# Antibody Fv design against shikimate kinase

The target is shikimate kinase from Campylobacterales.

Target sequence: MVVYDNVVLIGFMGSGKTSVGKVLARHLCKTFVDVDTVIEKEQNCSVSEIFADKGEEYFRSLEQKCINELTQNKGQVIATGGGLPIYSEISKKSLIIYIDADFDVILGRLPAKERAKRPLLHDESRAKGLFKERIGRYEELANFRVDANQSIPTFIHVALDYVLDQRVL

Starting Fv, numbered sequentially along each chain: VH: EVKLVESGGGLVKPGGSLKLSCAASGFELRGFIMSWVRQTADKRLEWVASIPTSRHIRYSGSVKGRFTISRDIARNILYLQMSSLRSEDTAMYYCARQAKVYPYLDYWGQGTLVTVSA VL: DVVVTQTPLSLPVSLGDQASISCRSSQSLLRSNGRTYLEWYLQKPGQSPKLLIYKVSNLASGVPDRFSGSGSGTDFTLKISRVEAEDLGVYYCFQSSYYPYTFGGGTKLEIK

Co-folded model of the target and the binder:
């Protein structure tokens, strides 16, 4: 019998992991956690500032530490940044859900202010290349892939029903 | 070792009902999308139904409203409840496991024969 | 519904020949996520179908590399570089890009 400690959401930047995660956590009566938010609170600065001040390698070390600490607890829905599954290992006790949205759907869903927070999305060709590089890894890690090209209420409901079929503490 | 074993096939009159079972071993059904596929005497294959989650189920048009796919997670058994059976439903019925994140069928059972005849 | 058409329906070969089977869909199988879900199955006499190839060109575990799959959009091909006796049976292509999922009509690979 497989029992999971937490739900972990993965997917490309802007795929809606935070929005979906909040809704899932509410329906499941679980704590919502966003890894980037935890890191920013602990460092007293934004992810962008951490990159500028101490570099990407340092930020990835903070990500690995954060996900390790979070997954020692139970009863959470954890939203991850798009790079976390690429550079960090996630506890095997995690129910990993891949929020699979096409690149064009991601761009169409992001408000201008959210796109401004993600400099990589300013160069669409480079961003699409990164998207293609990463989707293979998300697919390898996931326990379940949700087709997020559907309406947001529709695919959240599918994800919720899948999680309710599992044993998650 | 992944294994799927179908049972419950047999001879039934048109308009009758039959419930097929598929016992799964080597994996837990709750983690996988499961499907039924049937093969008629002319060797044609037809996808019948899939159960991605307990509440999000898909049927082919030829069986919708007449067949119900379900599962018992605790017993690790997939079911196909068939009703209002027609001669066209005569086939070998296979259960199959969908790959975890891809909609293709990576393991199939041996099948159970359903014959609908007056 | 997506109609999937296989040709030929029967493919007589000699052992050691190359074999090629075509699968054509009534609409593109390319999904908006960039994936194409087109599979090939082999059913040997008296057996259930077994997966050979998934996502157009990926060999399933334990499938010899004399099998290959290719294609895009609406046109797909399964090739066997050197047919062996164990390769005989009925080959099916299967599209699972769109509901309802559909199989081709089958291609029987048999000895001349």
């Amino acid at each position: 019998m497989v029992v999971y400690d937490n739900v972990v959401l993965i997917g490309f930047m802007g795929s809606g992991k935070t929005s979906v995660g909040k809704v899932l956590a509410r329906h499941l009566c679980k704590t919502f956690v966003d890894v980037d938010t935890v890191i920013e609170k602990e460092q007293n600065c934004s992810v962008s500032e951490i990159f500028a001040d101490k570099g990407e390698e340092y930020f990835r070390s903070l990500e690995q530490k954060c996900i390790n600490e979070l997954t020692q607890n139970k009863g959470q829905v954890i939203a991850t940044g798009g790079g976390l599954p690429i550079y960090s290992e996630i506890s095997k006790k995690s129910l990993i859900i891949y929020i699979d949205a096409d690149f064009d759907v991601i761009l169409g869903r992001l408000p201008a202010k959210e796109r401004a927070k993600r400099p990589l999305l300013h160069d669409e060709s480079r961003a699409k290349g990164l998207f293609k590089e990463r989707i293979g890894r998300y697919e390898e890690l996931a326990n379940f892939r949700v087709d997020a090209n559907q309406s947001i209420p529709t695919f959240i409901h599918v994800a919720l029903d899948y999680v309710l079929d599992q044993r998650v503490l | 070792e992944v294994k799927l074993v179908e049972s419950g096939g047999g001879l039934v009159k048109p308009g009758g009902s039959l419930k097929l079972s598929c016992a799964a071993s080597g994996f837990e059904l709750r983690g996988f999308i499961m499907s039924w596929v049937r093969q008629t005497a002319d060797k044609r294959l037809e996808w019948v139904a899939s159960i991605p989650t307990s509440r999000h189920i898909r049927y082919s048009g030829s069986v919708k409203g007449r067949f119900t796919i379900s599962r018992d997670i605790a017993r690790n058994i997939l079911y196909l409840q068939m009703s209002s059976l027609r001669s066209e439903d005569t086939a070998m019925y296979y259960c199959a496991r969908q790959a975890k994140v891809y909609p293709y069928l990576d393991y199939w059972g041996q099948g159970t024969l359903v014959t609908v005849s007056a | 519904d997506v109609v999937v058409t296989q040709t030929p329906l029967s493919l007589p070969v000699s052992l050691g020949d190359q074999a090629s089977i075509s699968c054509r869909s009534s609409q593109s199988l390319l999904r908006s996520n960039g994936r194409t879900y087109l599979e090939w199955y082999l059913q040997k006499p008296g057996q259930s179908p077994k997966l050979l190839i998934y996502k157009v060109s990926n060999l399933a575990s334990g499938v010899p590399d004399r099998f290959s799959g290719s294609g895009s959009g609406t046109d797909f091909t399964l090739k066997i570089s050197r047919v062996e006796a164990e390769d005989l049976g009925v080959y099916y292509c299967f599209q699972s890009s769109y509901y309802p999922y559909t199989f081709g009509g089958g291609t029987k690979l048999e000895i001349k």

All structures and changes in binding here are computed, and none has been confirmed by measurement.

## Round 1

VH Arg55Leu and VH His56Phe alter CDR-H2. Arg55 forms a salt bridge with target Asp161, while His56 hydrogen-bonds to it and rests against target His157 and Val158. How does the pair rate as a change to binding?

Result: Very harmful, most likely; the starting design remains the baseline. The variant cannot be placed reliably on the target. Stripping two polar partners from an exposed carboxylate is a plausible cause, though neither substitution is tested alone.

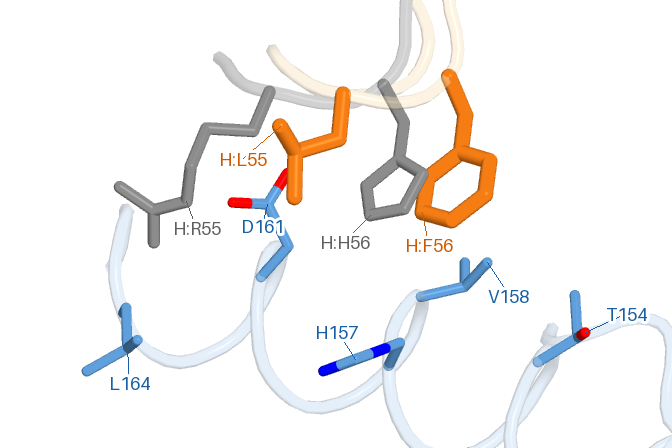
VH Arg55Leu and His56Phe near target His157, Val158 and Asp161, with old side chains gray, new ones orange and target residues blue. In every panel, a dashed line is a polar contact in that particular model; some don't hold up in repeat predictions, and the text doesn't count them.

## Round 2

VL Asn33His changes a CDR-L1 residue that hydrogen-bonds to target Asp100. Is binding worse or better?

Result: Worse, by prediction, so it is dropped. His33 lies against target Asp102 and makes a backbone hydrogen bond there, but the Asp100 bond disappears. The ring may fit this spot less well than a smaller side chain.

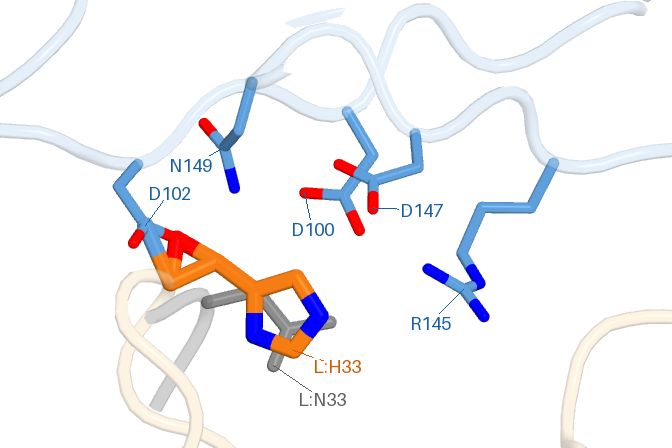
VL Asn33His beside target Asp100 and Asp102.

## Round 3

VH Gly31Pro in CDR-H1 accompanies VH Thr53Val in CDR-H2. Gly31 grazes target Asn143, Tyr162 and Gln166; Thr53 sits against target Asp161 and Tyr162. Do these substitutions reduce affinity?

Result: Yes, predicted affinity falls sharply, and both are discarded. No dependable binding arrangement emerges. Proline restricts the backbone and valine removes a hydroxyl beside an acid, so either could be responsible.

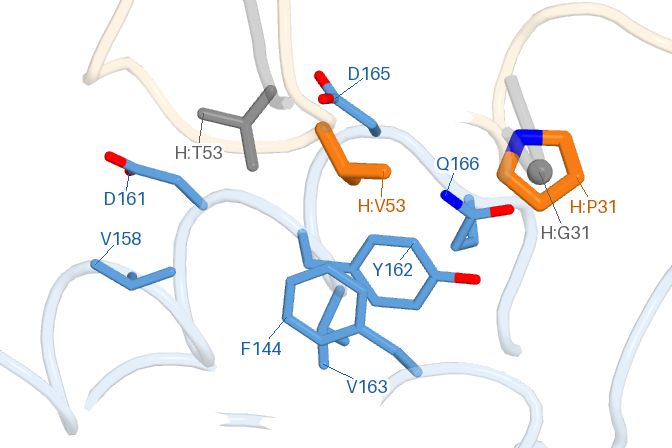
VH Gly31Pro and Thr53Val, laid onto the baseline pose, near target Asp161, Tyr162 and Gln166.

## Round 4

VL Lys55Leu removes a CDR-L2 charge that only brushes target Glu139. How does it rate?

Result: Neutral for predicted binding, so lysine stays. Leu55 makes no lasting target contact, and the lysine probably contributes little.

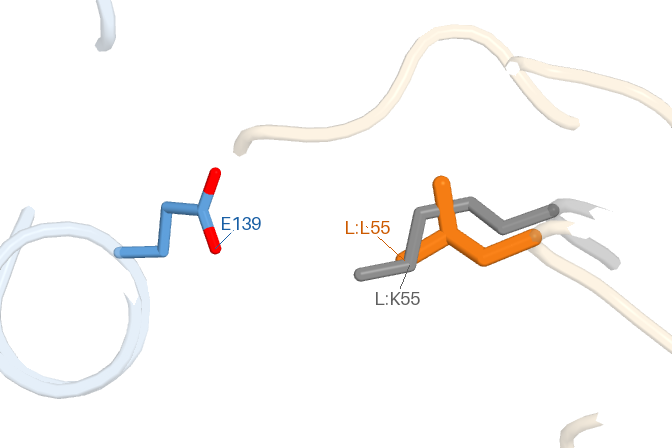
VL Lys55Leu near target Glu139.

## Round 5

VL Ser32Tyr enlarges a CDR-L1 residue that touches target Asp102 and hydrogen-bonds to target Asn149. Does binding get worse or better?

Result: Worse in the model, and the baseline holds. Tyr32 keeps touching Asp102 and hydrogen-bonds to target Asp104. However, the Asn149 bond goes, as do the links from VL Arg31 to target Asp147 and VL Asn33 to target Asp100. The bulky ring seems to unsettle its neighbors.

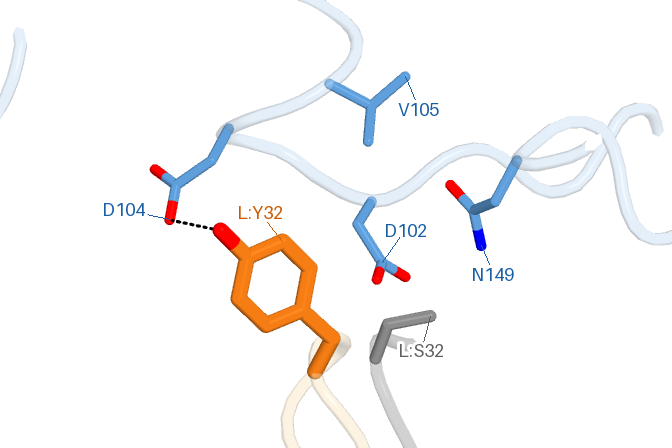
VL Ser32Tyr among target Asp102, Asp104 and Asn149.

## Round 6

VH Pro52Ile replaces a CDR-H2 residue with no persistent target contact. Does it reduce affinity?

Result: No, it raises predicted affinity greatly and becomes the baseline. Ile52 packs against Phe144 on a target strand, and the VH Gly31 backbone hydrogen-bonds to target Tyr162. Covering an aromatic ring with a branched hydrocarbon probably outweighs losing the contacts of VH Glu28 with target Met1 and VL Arg31 with target Asp147.

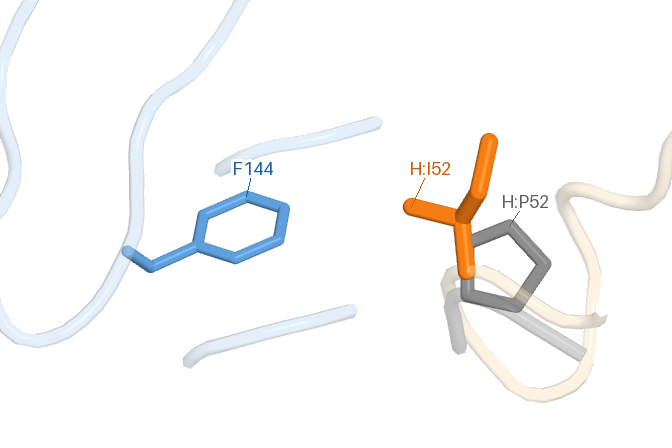
VH Pro52Ile beside target Phe144.

## Round 7

VH Arg30Leu and Gly31Lys in CDR-H1 join VH Val101Ile in CDR-H3. Arg30 contacts target Asp165, Gln166 and Arg167, and Gly31 bonds to target Tyr162. Val101 nestles against target Glu139, Ala142, Phe144 and Arg145. How does the trio rate?

Result: Very harmful to predicted binding; none is kept. Ile101 retains valine's contacts, and Leu30 stays beside Asp165 and Gln166. Lys31 reaches target Val2 and Tyr4 instead of Tyr162, while VH Glu28 loses its salt bridge to Arg167. CDR-H1 may be displaced, but the blame cannot be divided.

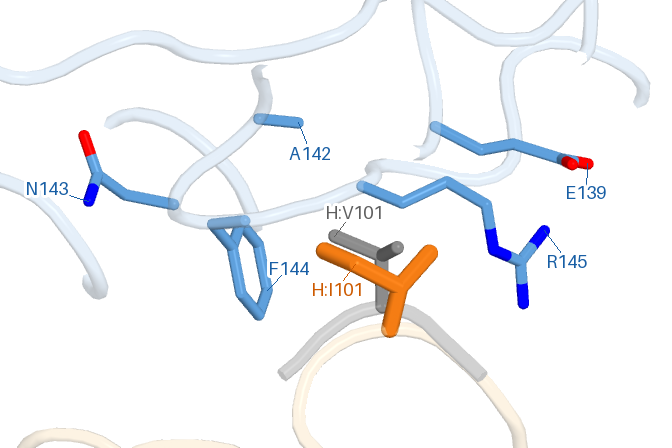
VH Val101Ile against target Glu139, Ala142, Phe144 and Arg145.

## Round 8

VL Ser32Lys replaces a serine that now hydrogen-bonds to target Asp102. Is binding worse or better?

Result: Neither; predicted binding is about unchanged, and serine stays. Lys32 touches Asp102 without forming a salt bridge. Charge attraction may merely offset the lost hydrogen bond.

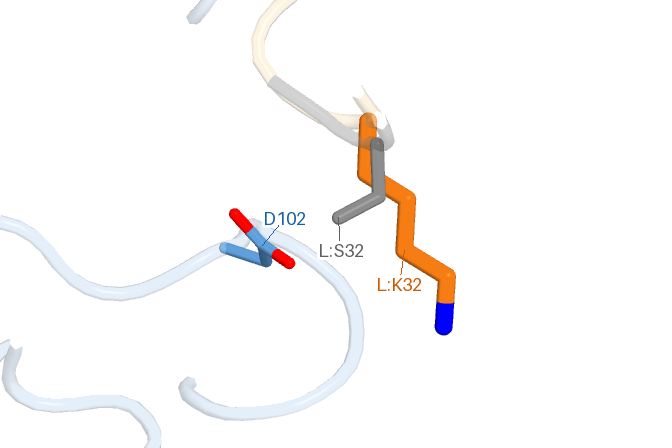
VL Ser32Lys beside target Asp102.

## Round 9

VH Tyr102Gln in CDR-H3 comes with VL Asn33Ser. Tyr102 leans on target Glu139, while Asn33 now only skims target Asp100, Asp102, Phe131 and Ile135. Does the pair reduce affinity?

Result: No, it raises computed affinity, and both enter the baseline. Gln102 still meets Glu139, and Ser33 makes only light contact. Nearby, VL Arg35 gains a salt bridge to Asp100 and a hydrogen bond to target Tyr98. Smaller neighbors may give this arginine room, though neither substitution can be credited alone.

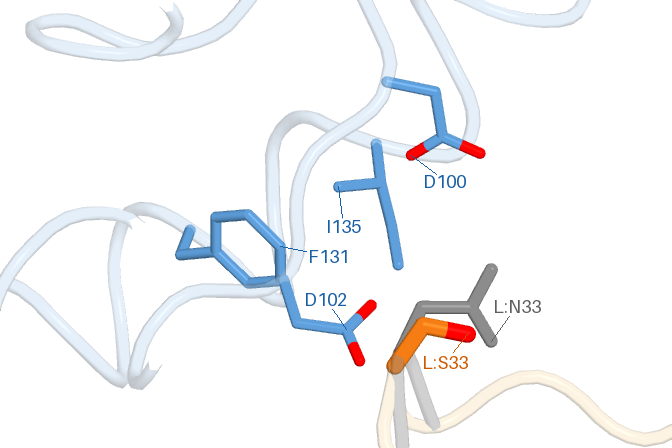
VL Asn33Ser near target Asp100, Asp102, Phe131 and Ile135.

## Round 10

VL Arg35Asn shortens the CDR-L1 residue that bridges target Asp100 and Glu139, bonds to target Tyr98 and lies against target Ile135. How does it rate?

Result: Harmful to binding, most likely, so arginine stays. Asn35 manages only a hydrogen bond to Glu139. Spanning two carboxylates apparently takes arginine's reach and charge, even with the positive target Arg145 nearby.

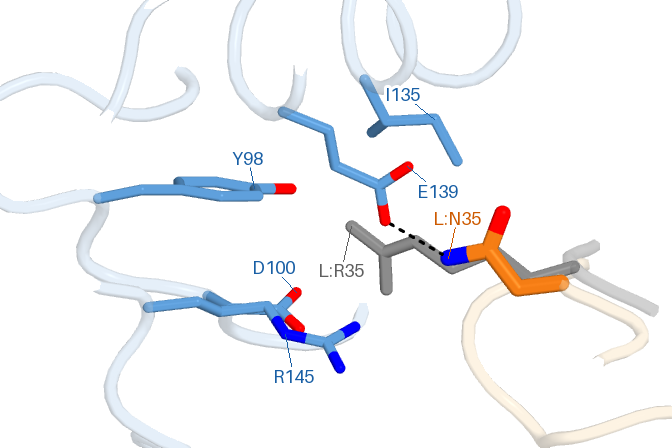
VL Arg35Asn among target Tyr98, Asp100, Ile135, Glu139 and Arg145.

## Round 11

VH His56Tyr arrives with VH Gln98His and Tyr104Trp in CDR-H3. His56 rests on target Val158; the other two have no regular target contact. Is binding worse or better?

Result: Better, by prediction, and all three join the baseline. Tyr56 keeps the Val158 contact and hydrogen-bonds to target Gln150. VH Thr53 and the backbones of VH Ser54 and Arg55 gain hydrogen bonds to target Asp161, though some contacts with target Glu139 go. A better-seated CDR-H2 could explain the gain. His98 and Trp104 remain off the target but might help indirectly.

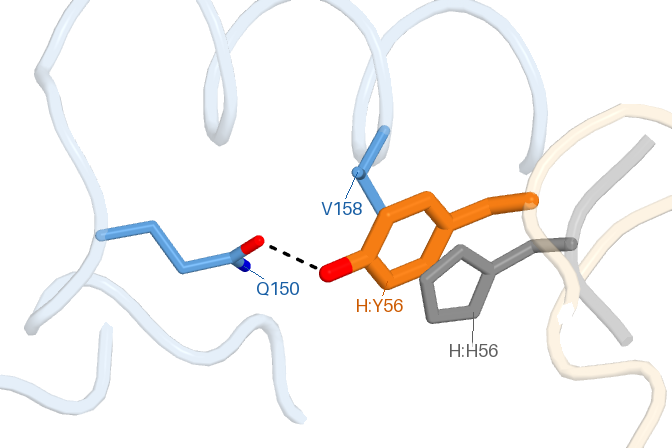
VH His56Tyr beside target Gln150 and Val158.

## Round 12

VH Ser54Thr adds a methyl group to a CDR-H2 residue that hydrogen-bonds to Asp161 and Asp165 on a target helix. Does it reduce affinity?

Result: No, modelled affinity stays about level, and serine is retained. Thr54 loses the backbone bond to Asp161 but keeps both bonds to Asp165, suggesting that either small hydroxyl side chain serves.

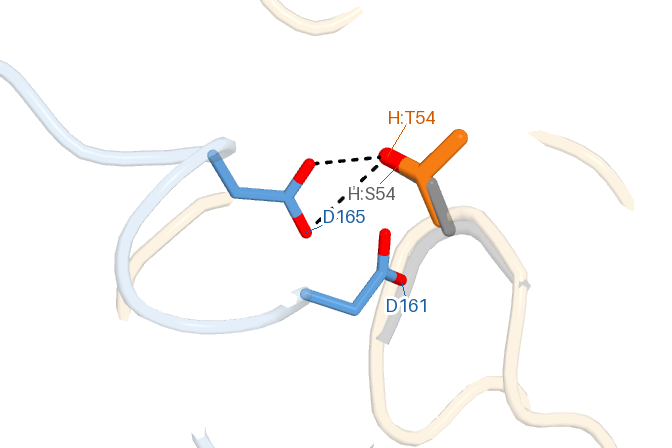
VH Ser54Thr beside target Asp161 and Asp165.

## Round 13

VH Arg30Leu returns, with VH Tyr56Thr. Arg30 contacts target Gln166 near the like-charged target Arg167; Tyr56 engages target Gln150 and Val158. How does this combination rate?

Result: Neutral for binding, most likely; the baseline stands. Leu30 lies against target Asp165 and Gln166. Thr56 keeps Val158 but loses Gln150, and two CDR-H2 bonds to target Asp161 vanish. Relieved repulsion and new packing of VH Thr53 on target Phe144 may compensate, or the lost bonds may matter little.

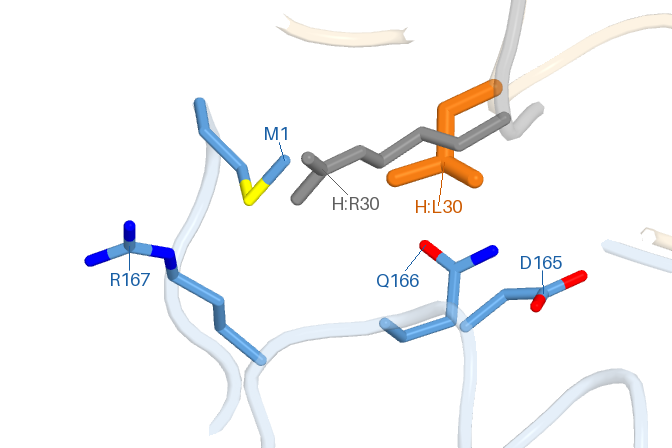
VH Arg30Leu near target Asp165, Gln166 and Arg167.

## Round 14

VH Ile52Tyr, VH Lys100Leu and VL Ser32Asp come together. Ile52 covers target Phe144, Lys100 in CDR-H3 grazes target Ala142 and Asn143, and Ser32 hydrogen-bonds to target Asp102. Is binding worse or better?

Result: Much worse in the prediction; all are discarded. Tyr52 scarcely reaches Phe144, Leu100 remains peripheral, and Asp32 puts negative charge beside target Asp102 and Asp104. Lost packing and repulsion are both plausible causes.

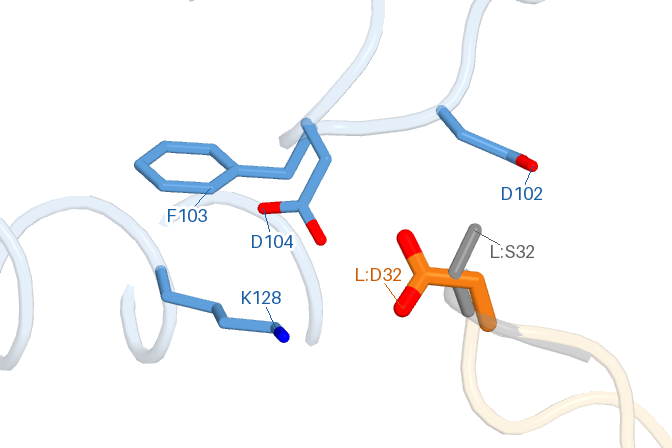
VL Ser32Asp near target Asp102 and Asp104.

## What this target wants

The best design is the round 11 baseline, carrying VH Pro52Ile, His56Tyr, Gln98His, Tyr102Gln and Tyr104Trp, plus VL Asn33Ser. It has a confidently modelled interface and is predicted to bind far better than the start.

Final sequence: VH: EVKLVESGGGLVKPGGSLKLSCAASGFELRGFIMSWVRQTADKRLEWVASIITSRYIRYSGSVKGRFTISRDIARNILYLQMSSLRSEDTAMYYCARHAKVQPWLDYWGQGTLVTVSA VL: DVVVTQTPLSLPVSLGDQASISCRSSQSLLRSSGRTYLEWYLQKPGQSPKLLIYKVSNLASGVPDRFSGSGSGTDFTLKISRVEAEDLGVYYCFQSSYYPYTFGGGTKLEIK

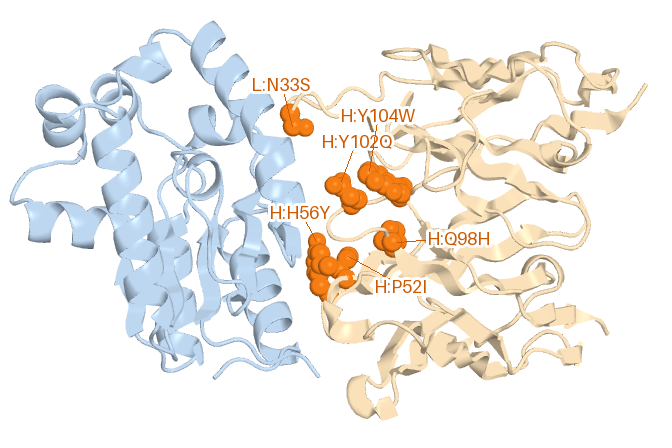
The final complex, with the target pale blue, the binder pale orange and side chains that differ from the start as orange spheres.

The predictions favor branched hydrophobic side chains around target Phe144. VH Ile52 gives the clearest single gain, and VH Val101 packs alongside while bonding through its backbone to target Arg145.

They also favor polar or positive partners for the target's acids. VH Thr53, Ser54 and Arg55 hydrogen-bond around target Asp161 and Asp165, with framework VH Arg71 adding a salt bridge to Asp165. VL Arg35 spans target Asp100 and Glu139, with small, polar VL Ser33 and polar VH Gln102 nearby. Tyrosine suits VH position 56, although threonine is tolerated alongside VH Leu30.

The predictions argue against shortening VL Arg35 or placing rings at VL positions 32 and 33. With less certainty, because the substitutions come in groups, they disfavor replacing VH Gly31 or Ile52, stripping polar groups from the CDR-H2 residues facing target Asp161, and putting an acid beside target Asp102 and Asp104.